Q: The target is a DUF4468 domain-containing protein from Flavobacterium, possibly a single domain of it: MKKILIMLLSAITALAQNDFKVAGQEISWEKSFPADDTNIVALLEKQPGLKVVSFTDNVYKGHGSLTKNNCESGSGLMRNNCNFNFLIMVNPDSYVVKVTNLQVLEKFGPMKAKTVASPCEKYFLGKEGLKKDEKTIADLNCLDNYLTDIFAIGSTGNTR

The starting design is a 63-residue minibinder: SPRIRRMREQAQRHLDLVRAGERVPADGISDEYAAFLNDPALKGEAIVFSEFIVERLEKQEAA

Predicted complex (target, then binder):
């Protein structure tokens, strides 16, 4: 009993990281969502901070801004607005989202009048890929949850 | 599937044109997306997105 539970906990921790990936010194976020015949484009266009530009029948491109708010376990970096690009491919039973070019809009200078768009790689990418310190993991989990909530439109309780 | 193969082949042609810095025709895509693929300031991003599309269509074609 206890040894089986320990093995299950190990498998759970391996699955519970986040959906951020590194390729070619760039960080991306990629997640698949279940879908049925719901019009996900109409639902995505209702999300605050998303702007969708369709380009084919089943592939959509867009831009997003997010206001980071409530990650008490995240760093002060999570209190900045972020910009990102996204692409969605819609399949019969699912859609997959890829977020790229995630930038943190930091304010500097007197009265915080200066805004600098910093690539998230500046903060989260080390020599061996994503940084593994507790602060970085908390920040990435914070962003993962927020992006998931934005793009999980089929699971928001408003799907038909 | 012949349809998925044609879609992958179109996506691959777009990727090749973006990599070469050549004009991507708007046939079969929106004007907004064609403008994105043709913007030289966004070439790096256009390559990443085109590679993602090709990769996902390759997975669908193999299934």

What is the site like?

A: It combines target strands, carrying hydrophobic L87, M89 and V96 alongside charged E30, K61 and K98, with a loop spanning F55 to N58. The starting design has no reliable placement on the target. All structures and binding effects here, however plausible, are computed rather than measured.

Q: What do the binder substitutions F36W in helix 2 and F49Y in helix 3 do?

A: Together they are predicted to improve binding, and this design becomes the running best. A defined pose emerges, with W36 against target K61. Y49 lies against target F86, L87, K98 and T100, hydrogen-bonding to T100 and the backbone of N85 and F86. Either substitution could contribute.

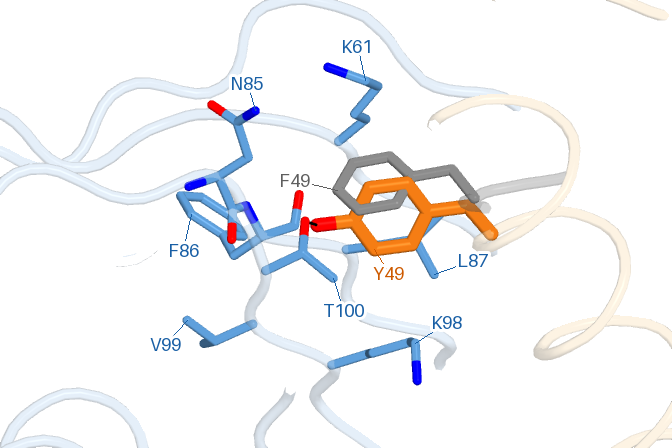
F49Y near target N85, F86 and T100, with the old side chain gray, the new one orange and target residues blue. Each close-up shows one of several predicted models, with close polar atoms joined by dashes; only those that persist from model to model count as bonds in the text.

Q: What about Y49I?

A: It is predicted to destabilize the complex. Isoleucine has neither the ring that meets target L87 and K98 nor the hydrogen-bonding hydroxyl, which may be why the pose becomes uncertain.

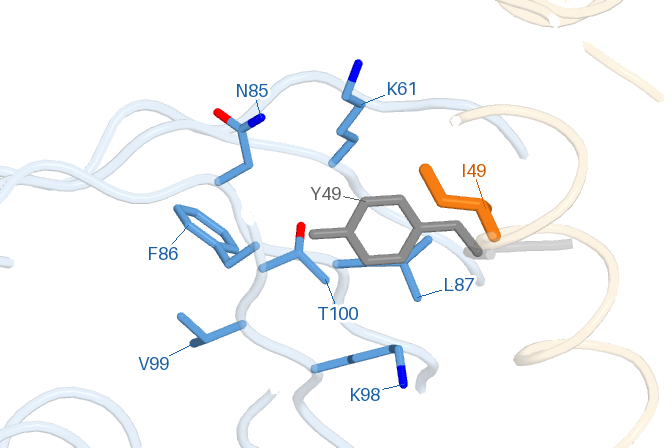
Y49I beside target F86, L87 and K98.

Q: And F52W with Q60N, both in helix 3?

A: The pair is predicted to impair binding. In the running best, F52 rests against target E30, L87, V96 and K98, while Q60 hydrogen-bonds to target N91. Tryptophan may be too bulky or asparagine too short, but there is no dependable pose to tell from.

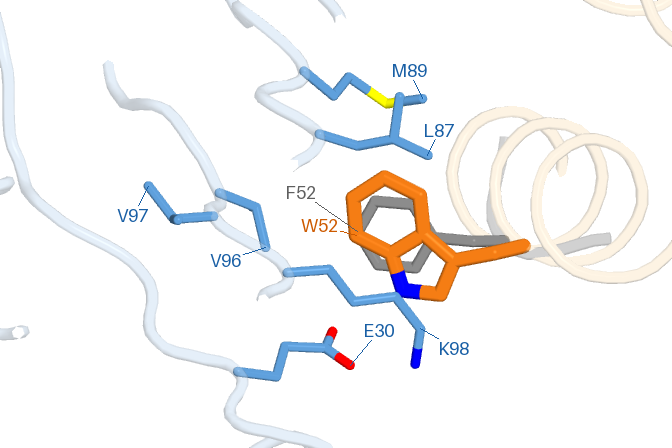
F52W among target E30, L87, V96 and K98.

Q: How does S30I, in a binder loop, fare with F52H?

A: Predicted binding is severely impaired, and the placement is unclear. Isoleucine cannot keep serine's hydrogen bond to the backbone of target F55, and histidine offers target L87 and V96 a smaller, more polar ring. Either loss could matter.

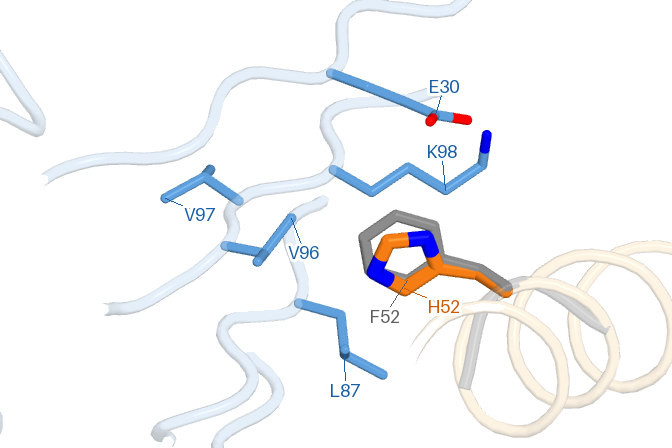
F52H overlaid on the earlier pose, near target L87 and V96.

Q: What happens with E45Q in helix 3?

A: The complex is predicted to be destabilized. E45 forms a salt bridge with target K61 and a hydrogen bond with target N85. Glutamine is similar in size but neutral, and gives no settled pose, suggesting that the charge matters.

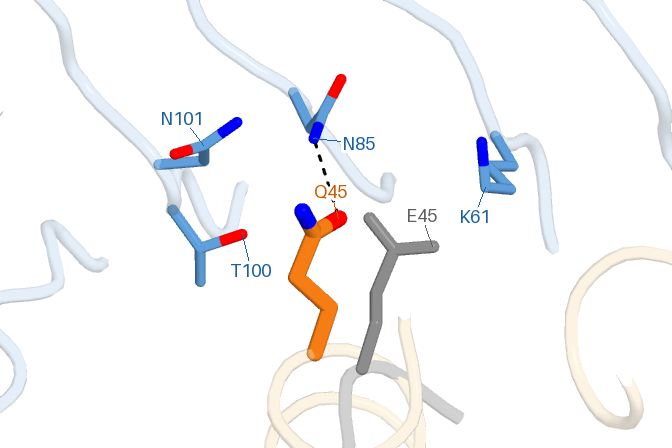
E45Q beside target K61 and N85.

Q: Suppose S30K is paired with R56L in helix 3?

A: That is predicted to destabilize the complex greatly, leaving its arrangement in doubt. R56 hydrogen-bonds to target S32 and lies along M89 and V96; leucine keeps only the hydrophobic character. Lysine may also disrupt the bond from S30 to target F55.

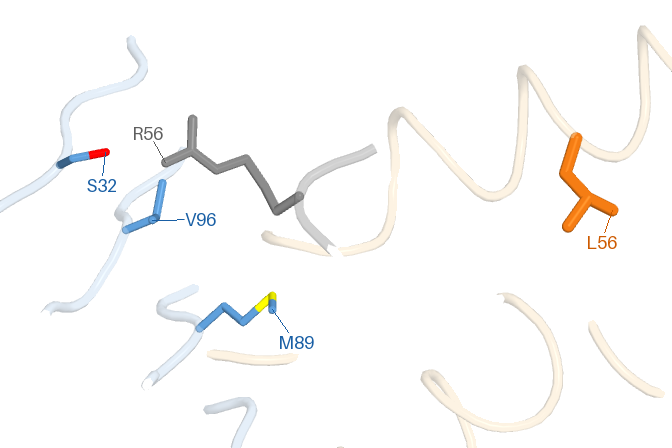
R56L overlaid on the earlier pose, near target S32, M89 and V96.

Q: And R56L with F52I?

A: This design is also predicted to impair binding sharply, with no reliable placement. Both new side chains are hydrophobic, so hydrophobicity alone seems insufficient around target V96. The flat ring, arginine's polar tip or both may be needed.

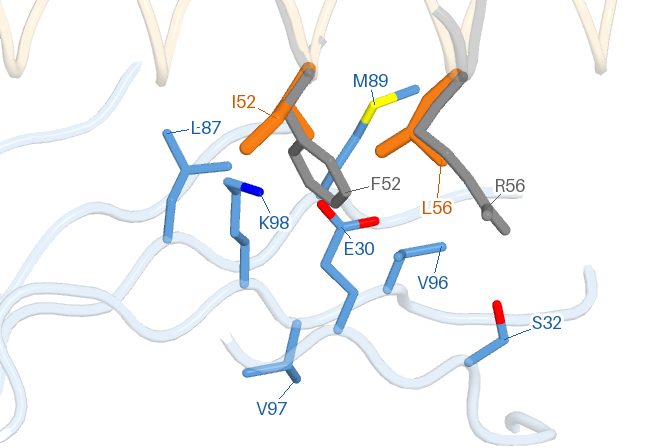
F52I and R56L overlaid on the earlier pose, near target S32, L87 and V96.

Q: What does Q10K in helix 1 do?

A: It is predicted to stabilize the complex, and joins W36 and Y49 in the running best. Glutamine makes no lasting target contact, whereas lysine forms a salt bridge with target D57, probably adding an anchor on the loop.

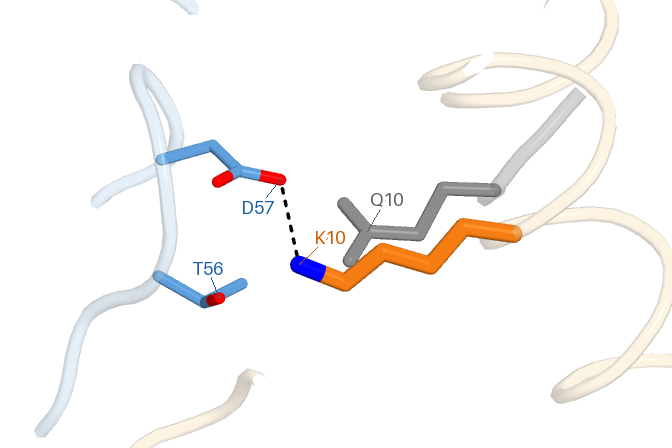
Q10K beside target T56 and D57.

Q: What about F52Y alone?

A: The prediction is a strongly destabilized complex, without a clear pose. Tyrosine adds just a hydroxyl to the ring that meets target L87 and V96, so there may be no room or suitable partner for that polar group.

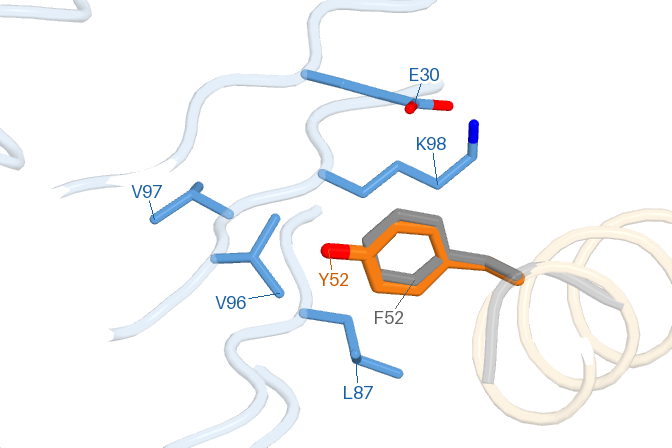
F52Y overlaid on the earlier pose, near target L87, V96 and K98.

Q: And E45L?

A: It is predicted to impair binding severely. Leucine can form neither the salt bridge to target K61 nor the hydrogen bond to N85, and the placement becomes uncertain. As with glutamine, the missing charge is a likely cause.

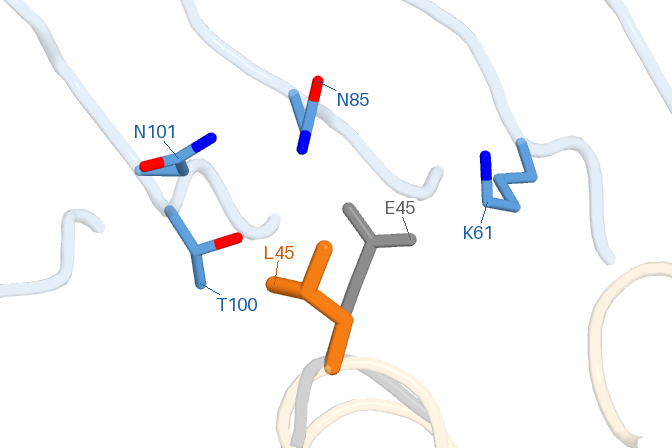
E45L overlaid on the earlier pose, near target K61 and N85.

Q: How do V48D and F52Q fare together in helix 3?

A: They are predicted to destabilize the complex greatly, and no trustworthy pose remains. V48 only grazes target E26, K98 and T100. Aspartate there might repel E26, while glutamine removes the ring that covers target L87 and V96.

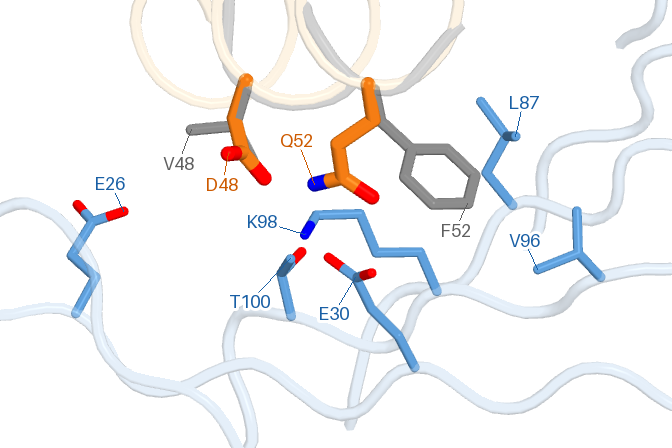
V48D and F52Q overlaid on the earlier pose, near target E26, L87 and K98.

Q: What if Y49F restores the original residue?

A: Binding is predicted to be impaired. Phenylalanine touches the same target residues but loses the hydrogen bonds to T100 and the backbone of N85 and F86. This isolates the hydroxyl as useful in this pose.

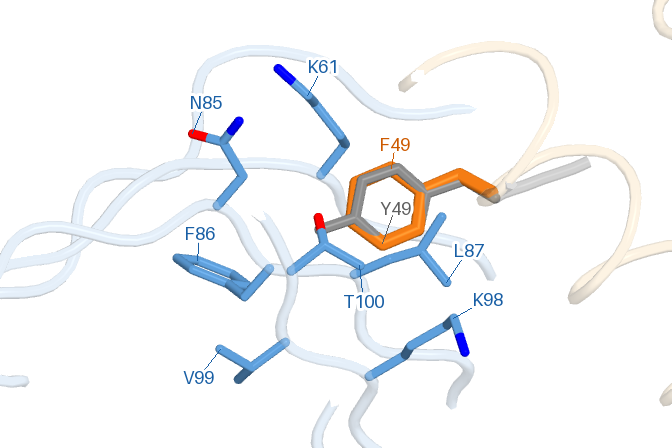
Y49F beside target N85, F86 and T100.

Q: What about M7F in helix 1 with F52L?

A: A large impairment of binding is predicted, with the pose unresolved. M7 merely brushes target D57 and N58, so losing the F52 ring against target L87 and V96 seems the likelier cause, though neither substitution is isolated.

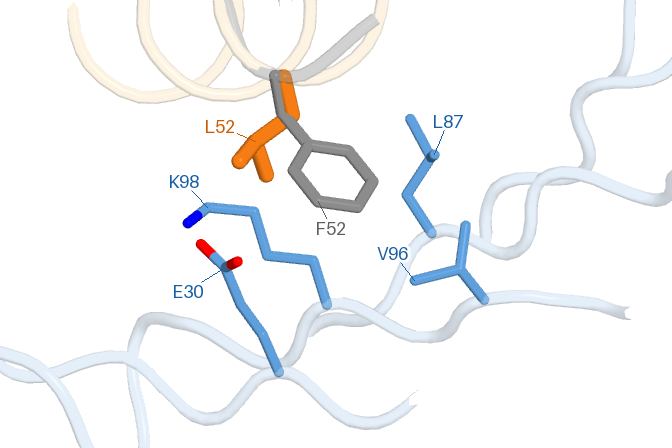
F52L overlaid on the earlier pose, near target L87 and V96.

Q: And M7R with G44A in helix 3?

A: These are predicted to improve binding greatly, and both enter the running best. Where methionine makes only glancing contact, R7 hydrogen-bonds to target N58 and the backbone of D57. Neither glycine nor alanine at 44 steadily touches the target, though alanine may stiffen the helix, so the credit cannot be divided.

The pose also shifts. W36 gains contact with target F55, and Y49 with F55 and V59. Meanwhile, K10 loses its salt bridge to target D57, I29 its contact with target T56, and S30 its hydrogen bond to target F55.

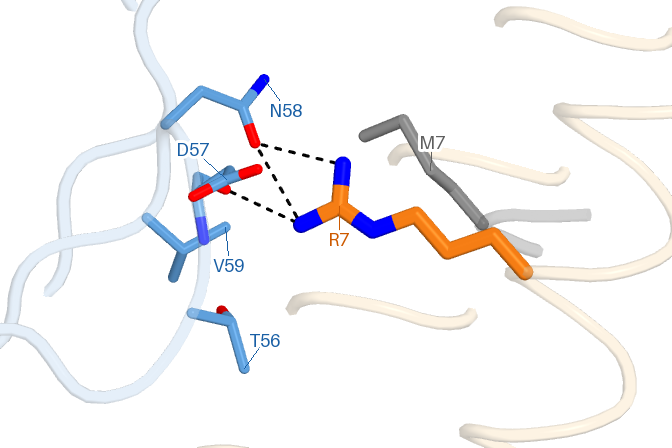
M7R beside target D57 and N58.

Q: What follows from R7E with R56A?

A: The complex is predicted to be heavily destabilized, with no clear placement. Glutamate replaces the hydrogen-bonding R7 and may repel target D57. R56 now forms a salt bridge with target E30 and lies against M89 and V96, roles that alanine lacks the charge and reach to fill.

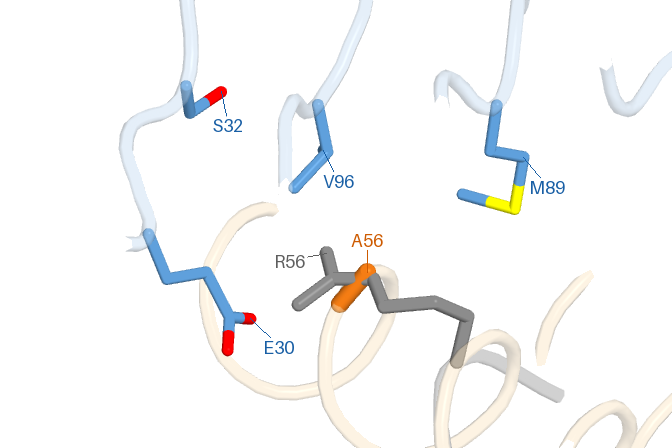
R56A near target E30, M89 and V96.

Q: And E45R with F52R?

A: They are predicted to impair binding drastically, leaving the pose undefined. Arginine at 45 may repel target K61, glutamate's salt-bridge partner. At 52, it puts a charge where phenylalanine meets a largely hydrophobic patch of target V59, L87, I88, M89, V96 and K98.

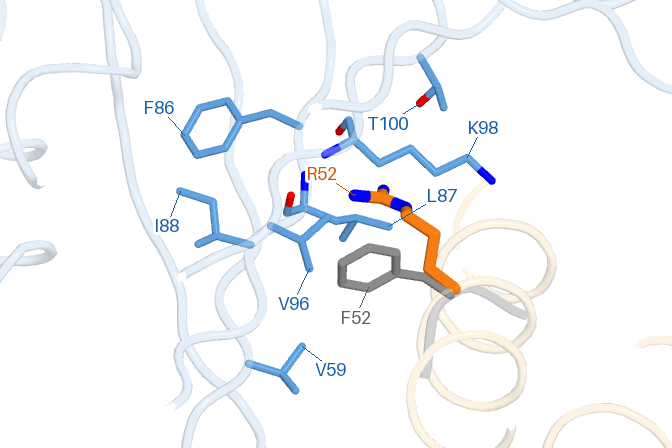
F52R overlaid on the earlier pose, near target V59, L87 and V96.

Q: Which design is best overall?

A: The one carrying M7R, Q10K, F36W, G44A and F49Y, which has a confidently modelled interface and is predicted to bind far better than the start: SPRIRRRREKAQRHLDLVRAGERVPADGISDEYAAWLNDPALKAEAIVYSEFIVERLEKQEAA

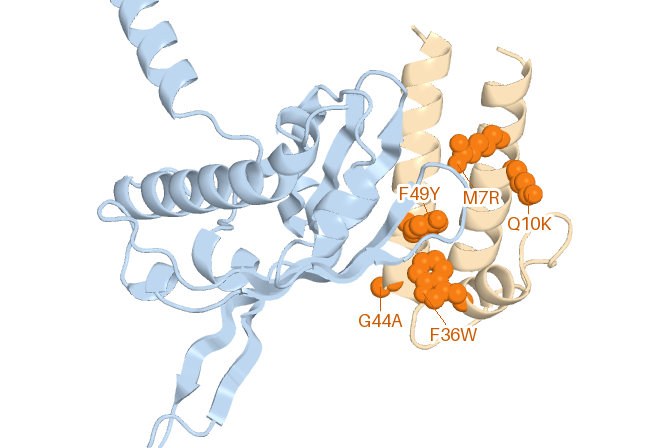
The final complex, with the target pale blue, the binder pale orange and side chains that differ from the start as orange spheres.

Q: What does this target want from a binder?

A: The predictions favor a helix laid on the target's strands, with a hydrophobic center and polar edges. At the center, binder F52 covers the patch around target L87 and V96, supported by binder I53 and L57. Binder Y49 and W36 set aromatic rings against target F55 and K61. Tyrosine is favored at 49 before the pose shifts, although its hydrogen bonds are absent from the final interface.

At the edges, they favor complementary partners: binder E45 for target K61, E55 for K98, R56 for E30 and Q60 for N91. Binder R7, favored together with A44, donates hydrogen bonds to the target loop at D57 and N58.

The clearest things to avoid, judging by single substitutions, are neutralizing E45, replacing Y49 with isoleucine or phenylalanine, and adding a hydroxyl to F52. Every design replacing F52 or R56 is predicted to bind worse, though the evidence for R56 comes only from paired substitutions.